# Designing a nanobody against a Listeria phage head closure protein

The target is a phage head closure protein from Listeria: MNWNDEVTLVSEKLVTDEIGNQIPQSTEIKILCEKKNVTRQEFYEASTSGFKPSLVLNIHGYEYGNQTKLIFENKRYVIIRTYSIDSERLELTCERDLGER

The starting nanobody, numbered sequentially along its chain: QVQLQESGGGLVQAGGSLRLSCAASGSSSPVSYYDWDRQAPGKQRELVATIDDDGETQYADSVKGRFTISRDNAKNTVYLQMNSLKPEDTAVYYCNAYVDGRDGTYTEYWGQGTQVTVSS

Predicted starting complex, target first:
Amino acid sequence: MNWNDEVTLVSEKLVTDEIGNQIPQSTEIKILCEKKNVTRQEFYEASTSGFKPSLVLNIHGYEYGNQTKLIFENKRYVIIRTYSIDSERLELTCERDLGER
Amino acid sequence: QVQLQESGGGLVQAGGSLRLSCAASGSSSPVSYYDWDRQAPGKQRELVATIDDDGETQYADSVKGRFTISRDNAKNTVYLQMNSLKPEDTAVYYCNAYVDGRDGTYTEYWGQGTQVTVSS
């Protein structure tokens, strides 16, 4: 395993401002990861659900806090699936995020 | 080994149009989908448009109605038609292709980018 890459896990939530508008607020945590290619199986499984997977990352499972988005290599992604490989490793399957503000 | 080459960038006045092309060479497999990204100085890289092998497209809100992505599979080429250009569209534009790697995975390839500059 090669844990030499870095990923930023992003949590977004809506907070209410002083006049009642909901605005997004994000928090970021940087962790180590291993980049994997999207497997043919993962591609087909995600595509039948309407997703376009383009990134797979392995991370240490204890570092994951149920974030829904991440930044990797200066690109934003949505986490569309998580899978526990074993007691230590968590696999994140991601698609590109079009919702950038 | 797949290589992507963008072309069609340049300087254009606001309100003008440009057509970007990105030719994929060296692939023995069809491209599954293409993306166009852009990055302006001091900004995060953003996804602009995507097109899959069925011809389905998606666009960032900032370009909807002005930009059109298309592909010509016989030429392994993706295009970005950019109309009604604004100074805010000034960026380096990158193409991306996802190709079946025959090792049971898909491999991502990027071009080196082409500059688009929109003057007011």

Every structure here, and every gain, loss or tie in binding, is a computational estimate rather than a measurement.

## The loops facing target F43 and S54

Could I51V with Y106Q weaken the interaction? Yes, it likely weakens it greatly, leaving no reliable pose. Binder I51 in CDR2 has no steady contact, while Y106 in CDR3 lies against target R40 and F43 and bonds backbone to backbone with V38. Polar glutamine may suit that surface poorly, though either mutation could be responsible.

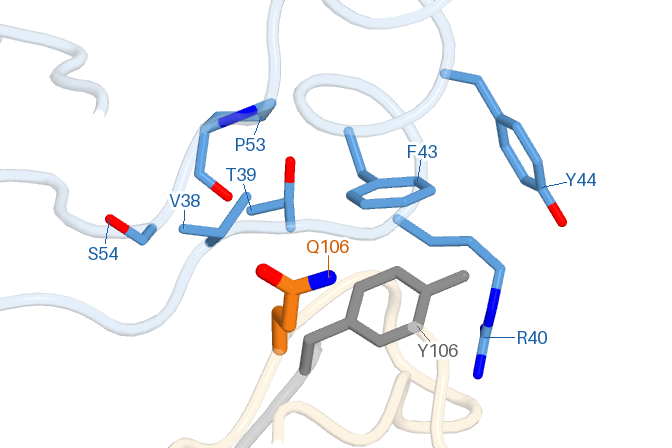
Y106Q overlaid on the earlier pose near target V38, R40 and F43, with the old side chain gray, the new one orange and target residues blue. Only one of the repeated predictions is pictured each time, with dashes for its possible hydrogen bonds; only those that persist from model to model count as bonds in the text.

Does E56D with Y98H sacrifice binding strength? Yes, the predicted loss is large, and no convincing complex emerges. Binder E56 in CDR2 only grazes target K52, whereas Y98 in CDR3 rests on target S54. Histidine's smaller ring may cover that spot less well.

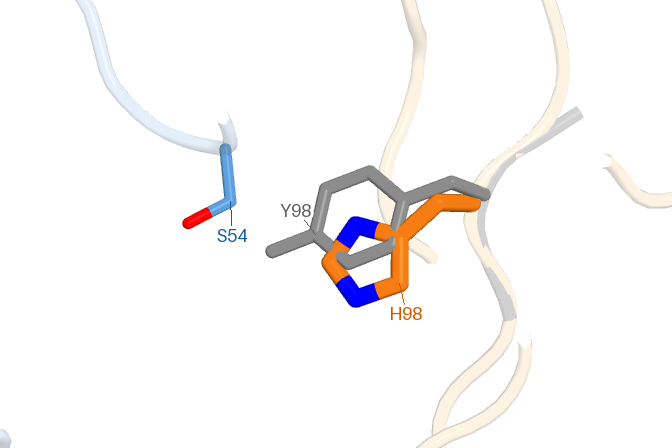
Y98H overlaid on the earlier pose beside target S54.

Does the nanobody bind better with Y33D and E108N? No, it is predicted to bind far worse, again without a dependable pose. Binder Y33 in CDR1 touches target F43 and hydrogen-bonds to the P53 backbone, and E108 in CDR3 forms a salt bridge with target K35. Losing the ring, the bridge or both could explain it.

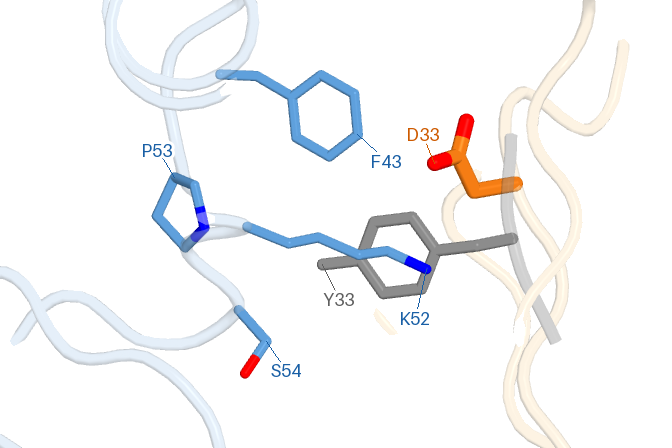
Y33D near target F43, K52 and P53.

How does Q58K with Y106M rate? Beneficial, most likely, and it becomes the current lead. Binder K58 in CDR2 still leans on target L98, and M106 preserves tyrosine's contacts with V38, R40 and F43. Binder S32 and Y98 now reach F43, while Y33 gains target K52 and loses its P53 bond. Flexible, nonpolar methionine may let its neighbors settle around F43, but neither mutation can claim sole credit.

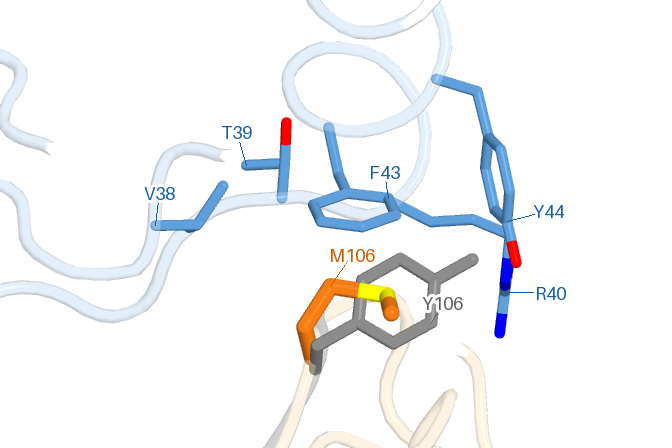
Y106M beside target V38, R40, F43 and Y44.

## Target N37 to R40

Does T105Y help, hurt or change nothing? It is predicted to help, and joins the current lead. Threonine at this CDR3 position hydrogen-bonds to target N37 and touches N37 and T39. Tyrosine gives up the bond but stays against both, so its broad ring probably offers a better surface for this loop.

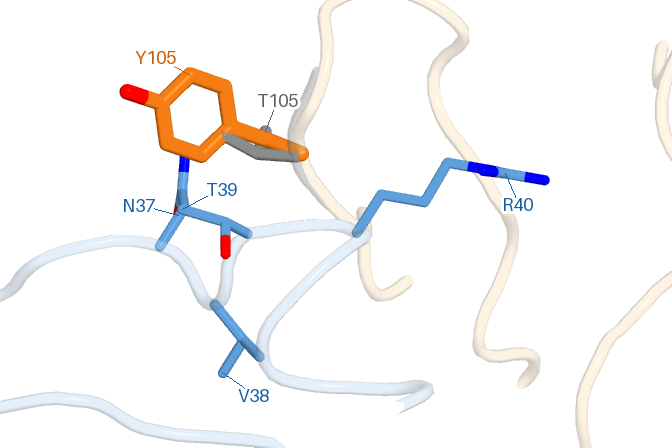
T105Y against target N37 and T39.

Could D100E with Y105D weaken the interaction? Yes, it likely does. In CDR3, binder E100 keeps aspartate's salt bridge to target R40. Binder D105 restores a hydrogen bond to N37 but leaves T39, and binder Y98 loses F43 and a bond to the P53 backbone. Coverage seems more valuable at 105 than a hydrogen bond, although D100E may share the blame.

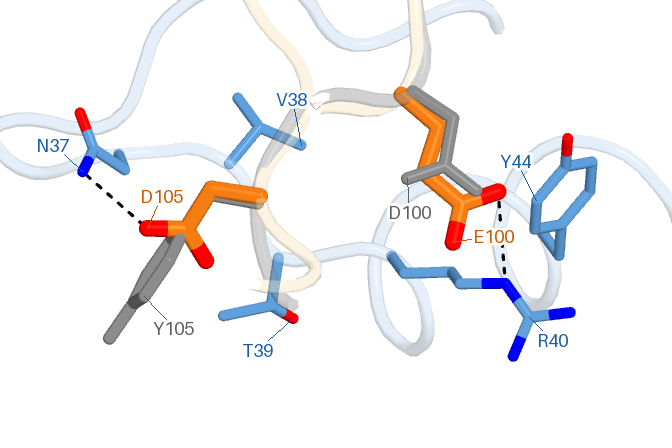
Y105D and D100E near target N37, T39 and R40.

Does S32G with D100P sacrifice binding strength? Yes, in the model it does. Binder S32 in CDR1 touches target F43 and hydrogen-bonds to Y44, while glycine only skims them. Proline at 100 still meets target R40 but has no charge for the salt bridge, a plausible cost. Binder Y98 also loses its P53 bond.

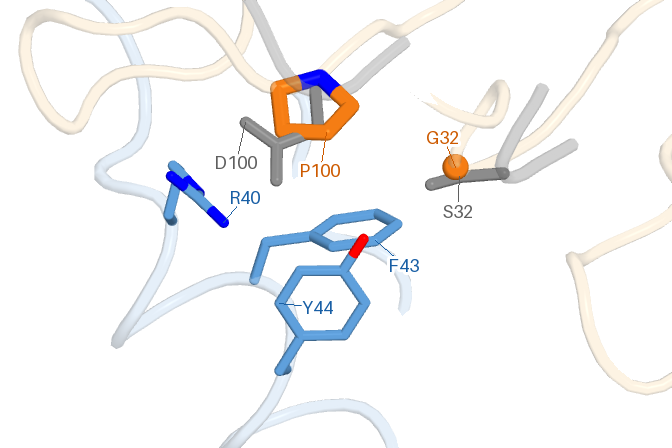
D100P and S32G near target R40, F43 and Y44.

## CDR1 and target K52

Does the nanobody bind better with Y33R? No, the prediction is worse, and the pose changes. Tyrosine lies against target F43 and K52. Arginine loses that packing and puts its positive charge near K52's, which probably repels it.

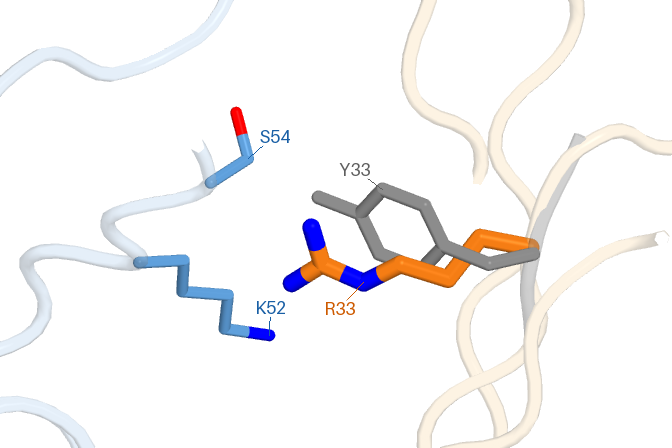
Y33R near target K52 and S54, with the old binder overlaid on the new pose.

How does S32G together with Y33R rate? Beneficial, most likely, and both enter the current lead. Binder R33 now nestles against target F43 and K52 despite the like charge, and hydrogen-bonds to the P53 backbone as binder Y98 lets go of it. Binder T50 and K58 also reach K52, and K58 bonds to the target's G50 backbone. Since Y33R alone fares worse, glycine makes the difference, perhaps giving the loop the freedom to seat arginine.

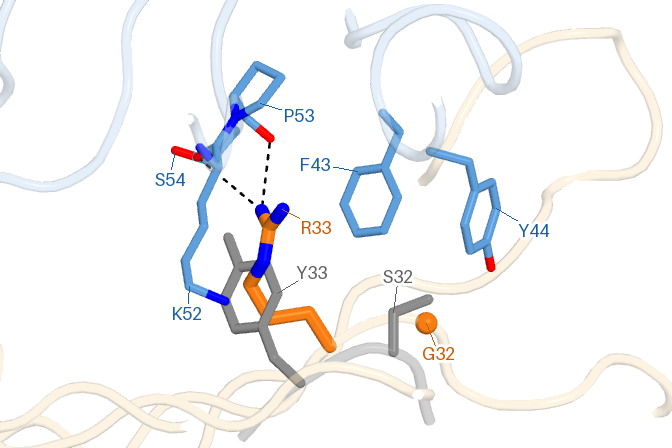
Y33R and S32G beside target F43, Y44, K52 and P53.

## Along CDR3, CDR1 and CDR2

Does G104M with E108R help, hurt or change nothing? It is expected to hurt badly, with no trustworthy pose. Binder G104 in CDR3 bonds backbone to backbone with target R40, an arrangement a side chain might disturb. Binder E108, paired with target K75 in the current lead, becomes positive and could repel it instead.

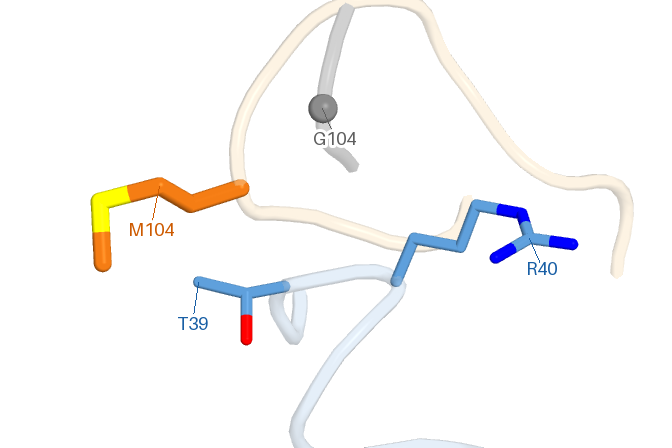
G104M overlaid on the earlier pose near target T39 and R40.

Could G32V with Y59G weaken the interaction? Yes, it likely weakens it sharply. Valine presses on target F43, which glycine only brushes, but binder M106 loses its contact with target Y44. Binder Y59 in CDR2 hardly meets target L98 and E100, so any cost of removing it may lie in supporting the nanobody's own structure.

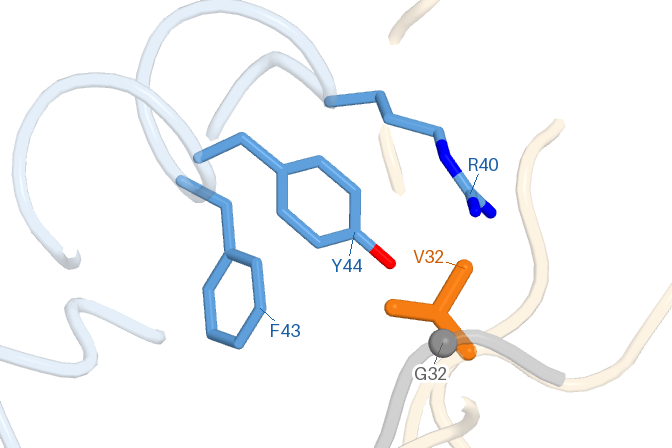
G32V near target R40, F43 and Y44.

Does R33S with K58R sacrifice binding strength? Yes, some is expected to go. Serine keeps target F43 but loses K52 and the P53 bond. Binder R58 keeps target L98 but loses K52 and the G50 bond, and binder T50 leaves K52 too. The contacts around that lysine seem to depend on one another.

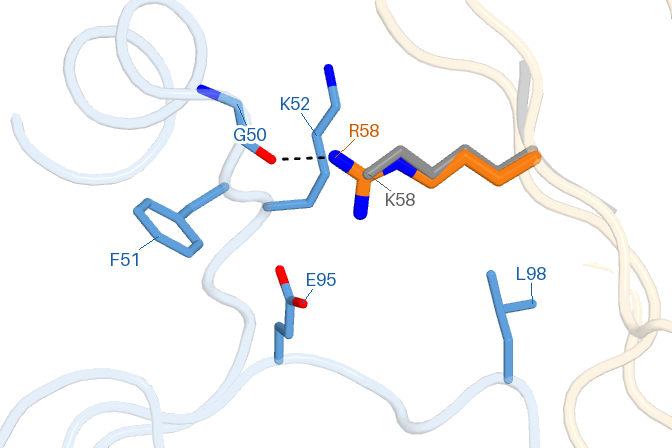
K58R near target G50, K52 and L98.

Does the nanobody bind better with R33V and Y105L? No, far worse by prediction. Valine still touches target F43 and K52, and leucine still touches N37 and T39. However, the P53 bond disappears, binder T50 and K58 leave K52, and M106 leaves Y44. Smaller nonpolar side chains apparently reach the same partners without holding their neighbors in place.

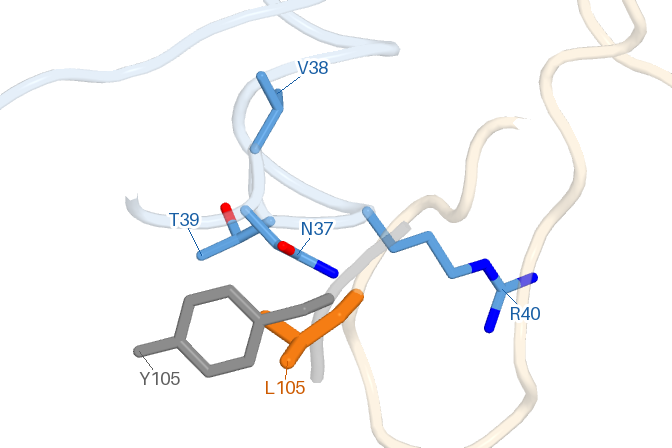
Y105L against target N37 and T39.

How does R33F rate? Harmful, most likely. Phenylalanine rests on target F43 and K52 and removes the charge conflict, but its ring cannot hydrogen-bond to P53. Binder T50 and K58 again leave K52, and M106 leaves Y44. This single mutation suggests that arginine's reach and bonding outweigh its awkward charge.

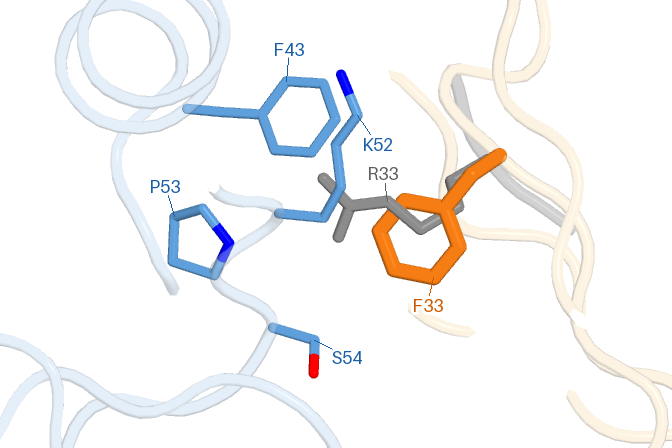
R33F beside target F43, K52 and P53.

Does Y98S with Y105K help, hurt or change nothing? It should hurt greatly, and no credible pose is found. The variant removes two CDR3 rings, one on target F43 and S54, the other on N37 and T39. Serine is probably too small, and lysine brings positive charge to a lysine- and arginine-rich stretch, but their effects cannot be separated.

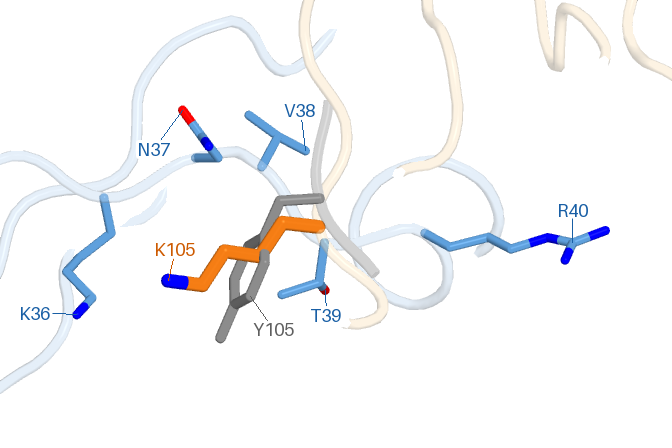
Y105K near target K36, N37, T39 and R40.

Could Y98W weaken the interaction? Unlikely; predicted binding stays similar, and the current lead keeps tyrosine. Tryptophan retains target F43 and S54 and adds V38. In the framework, binder Q44 gains target N74 and R76 while R45 loses N74. There seems to be room for a larger ring, but no clear reward.

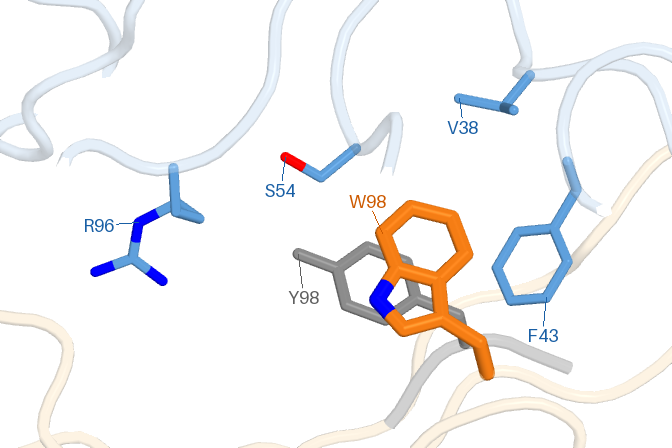
Y98W among target V38, F43 and S54.

## Around target Y44 and R40

Does G32V by itself sacrifice binding strength? Yes, the computed loss is large. Valine settles on target F43, and binder D53 and E56 gain polar contacts with target Y44 and K52. Yet binder R33 loses both K52 and its P53 bond, supporting the idea that it needs glycine next door.

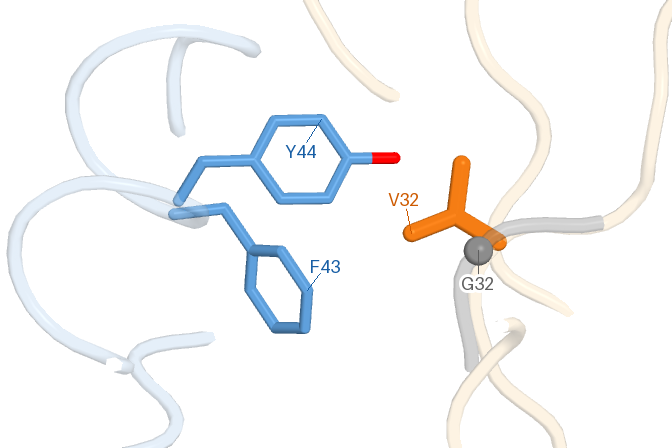
G32V beside target F43 and Y44.

Does the nanobody bind better with R33S and G104D? No, it is modelled as far worse. Serine scarcely reaches target F43 and loses K52 and P53, while binder T50 and K58 also leave K52. Aspartate at 104 preserves the backbone bond to target R40 without adding a salt bridge, so nothing obvious offsets those losses.

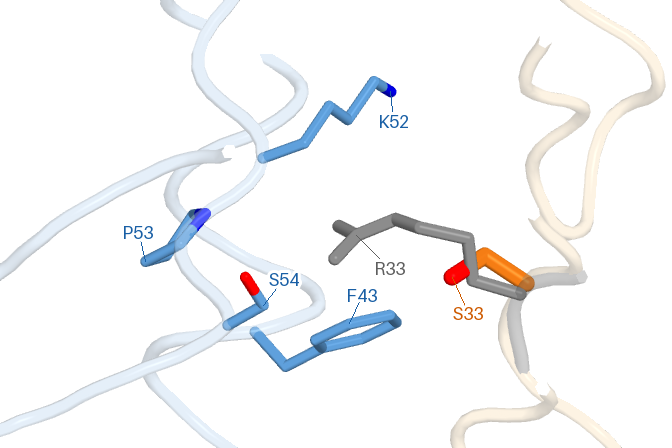
R33S near target F43, K52 and P53.

How does G32F with G104S rate? Very harmful, most likely. Phenylalanine only grazes target Y44, serine retains the R40 backbone bond, and binder M106 loses Y44. These modest contact changes do not explain so large a drop, though replacing either glycine might strain its loop.

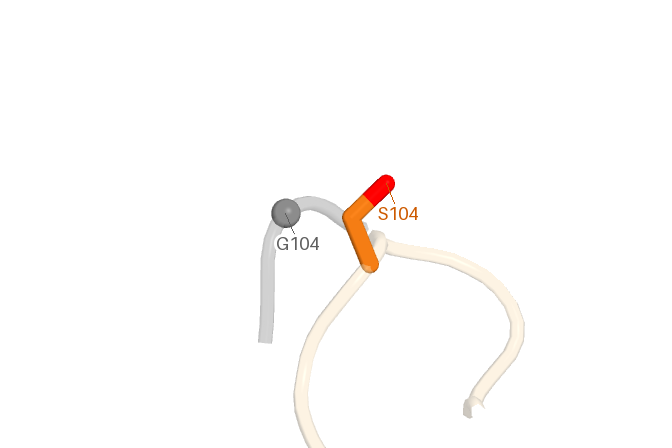
G104S, with no target residue close enough to be drawn.

## The whole interface

The best design carries S32G, Y33R, Q58K, T105Y and Y106M, and is predicted to bind far better than the start, in a confidently modelled pose: QVQLQESGGGLVQAGGSLRLSCAASGSSSPVGRYDWDRQAPGKQRELVATIDDDGETKYADSVKGRFTISRDNAKNTVYLQMNSLKPEDTAVYYCNAYVDGRDGYMTEYWGQGTQVTVSS

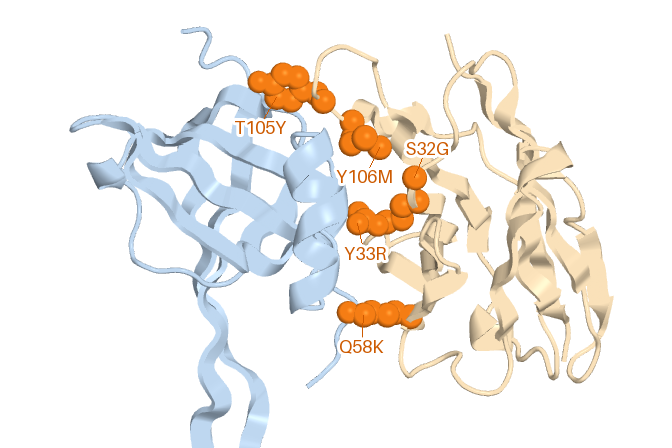
The final complex, with the target pale blue, the binder pale orange and side chains that differ from the start as orange spheres.

The predictions favor a CDR3 that bonds to the backbone of target V38 and R40 through binder M106 and G104. They favor tyrosine at 105 over target N37 and T39, methionine at 106 against R40, F43 and Y44, and a large aromatic at 98 on F43 and S54. Around target K52 and P53, they favor binder R33 paired with G32, with K58 reaching target G50 and L98.

Acidic binder residues meet the target's positive charges: D100 with R40, E108 with K75, D52 with K52, and D35 and D37 with R96. The last three binder positions are never varied, so their importance is untested.

The predictions argue against adding a side chain at 32 beside R33, or replacing that arginine once G32 is present. Variants that replace G104, shrink the rings at 98 or 105, or remove the charge at 100 or 108 also fare worse, though each carries a second mutation, so those warnings are less certain.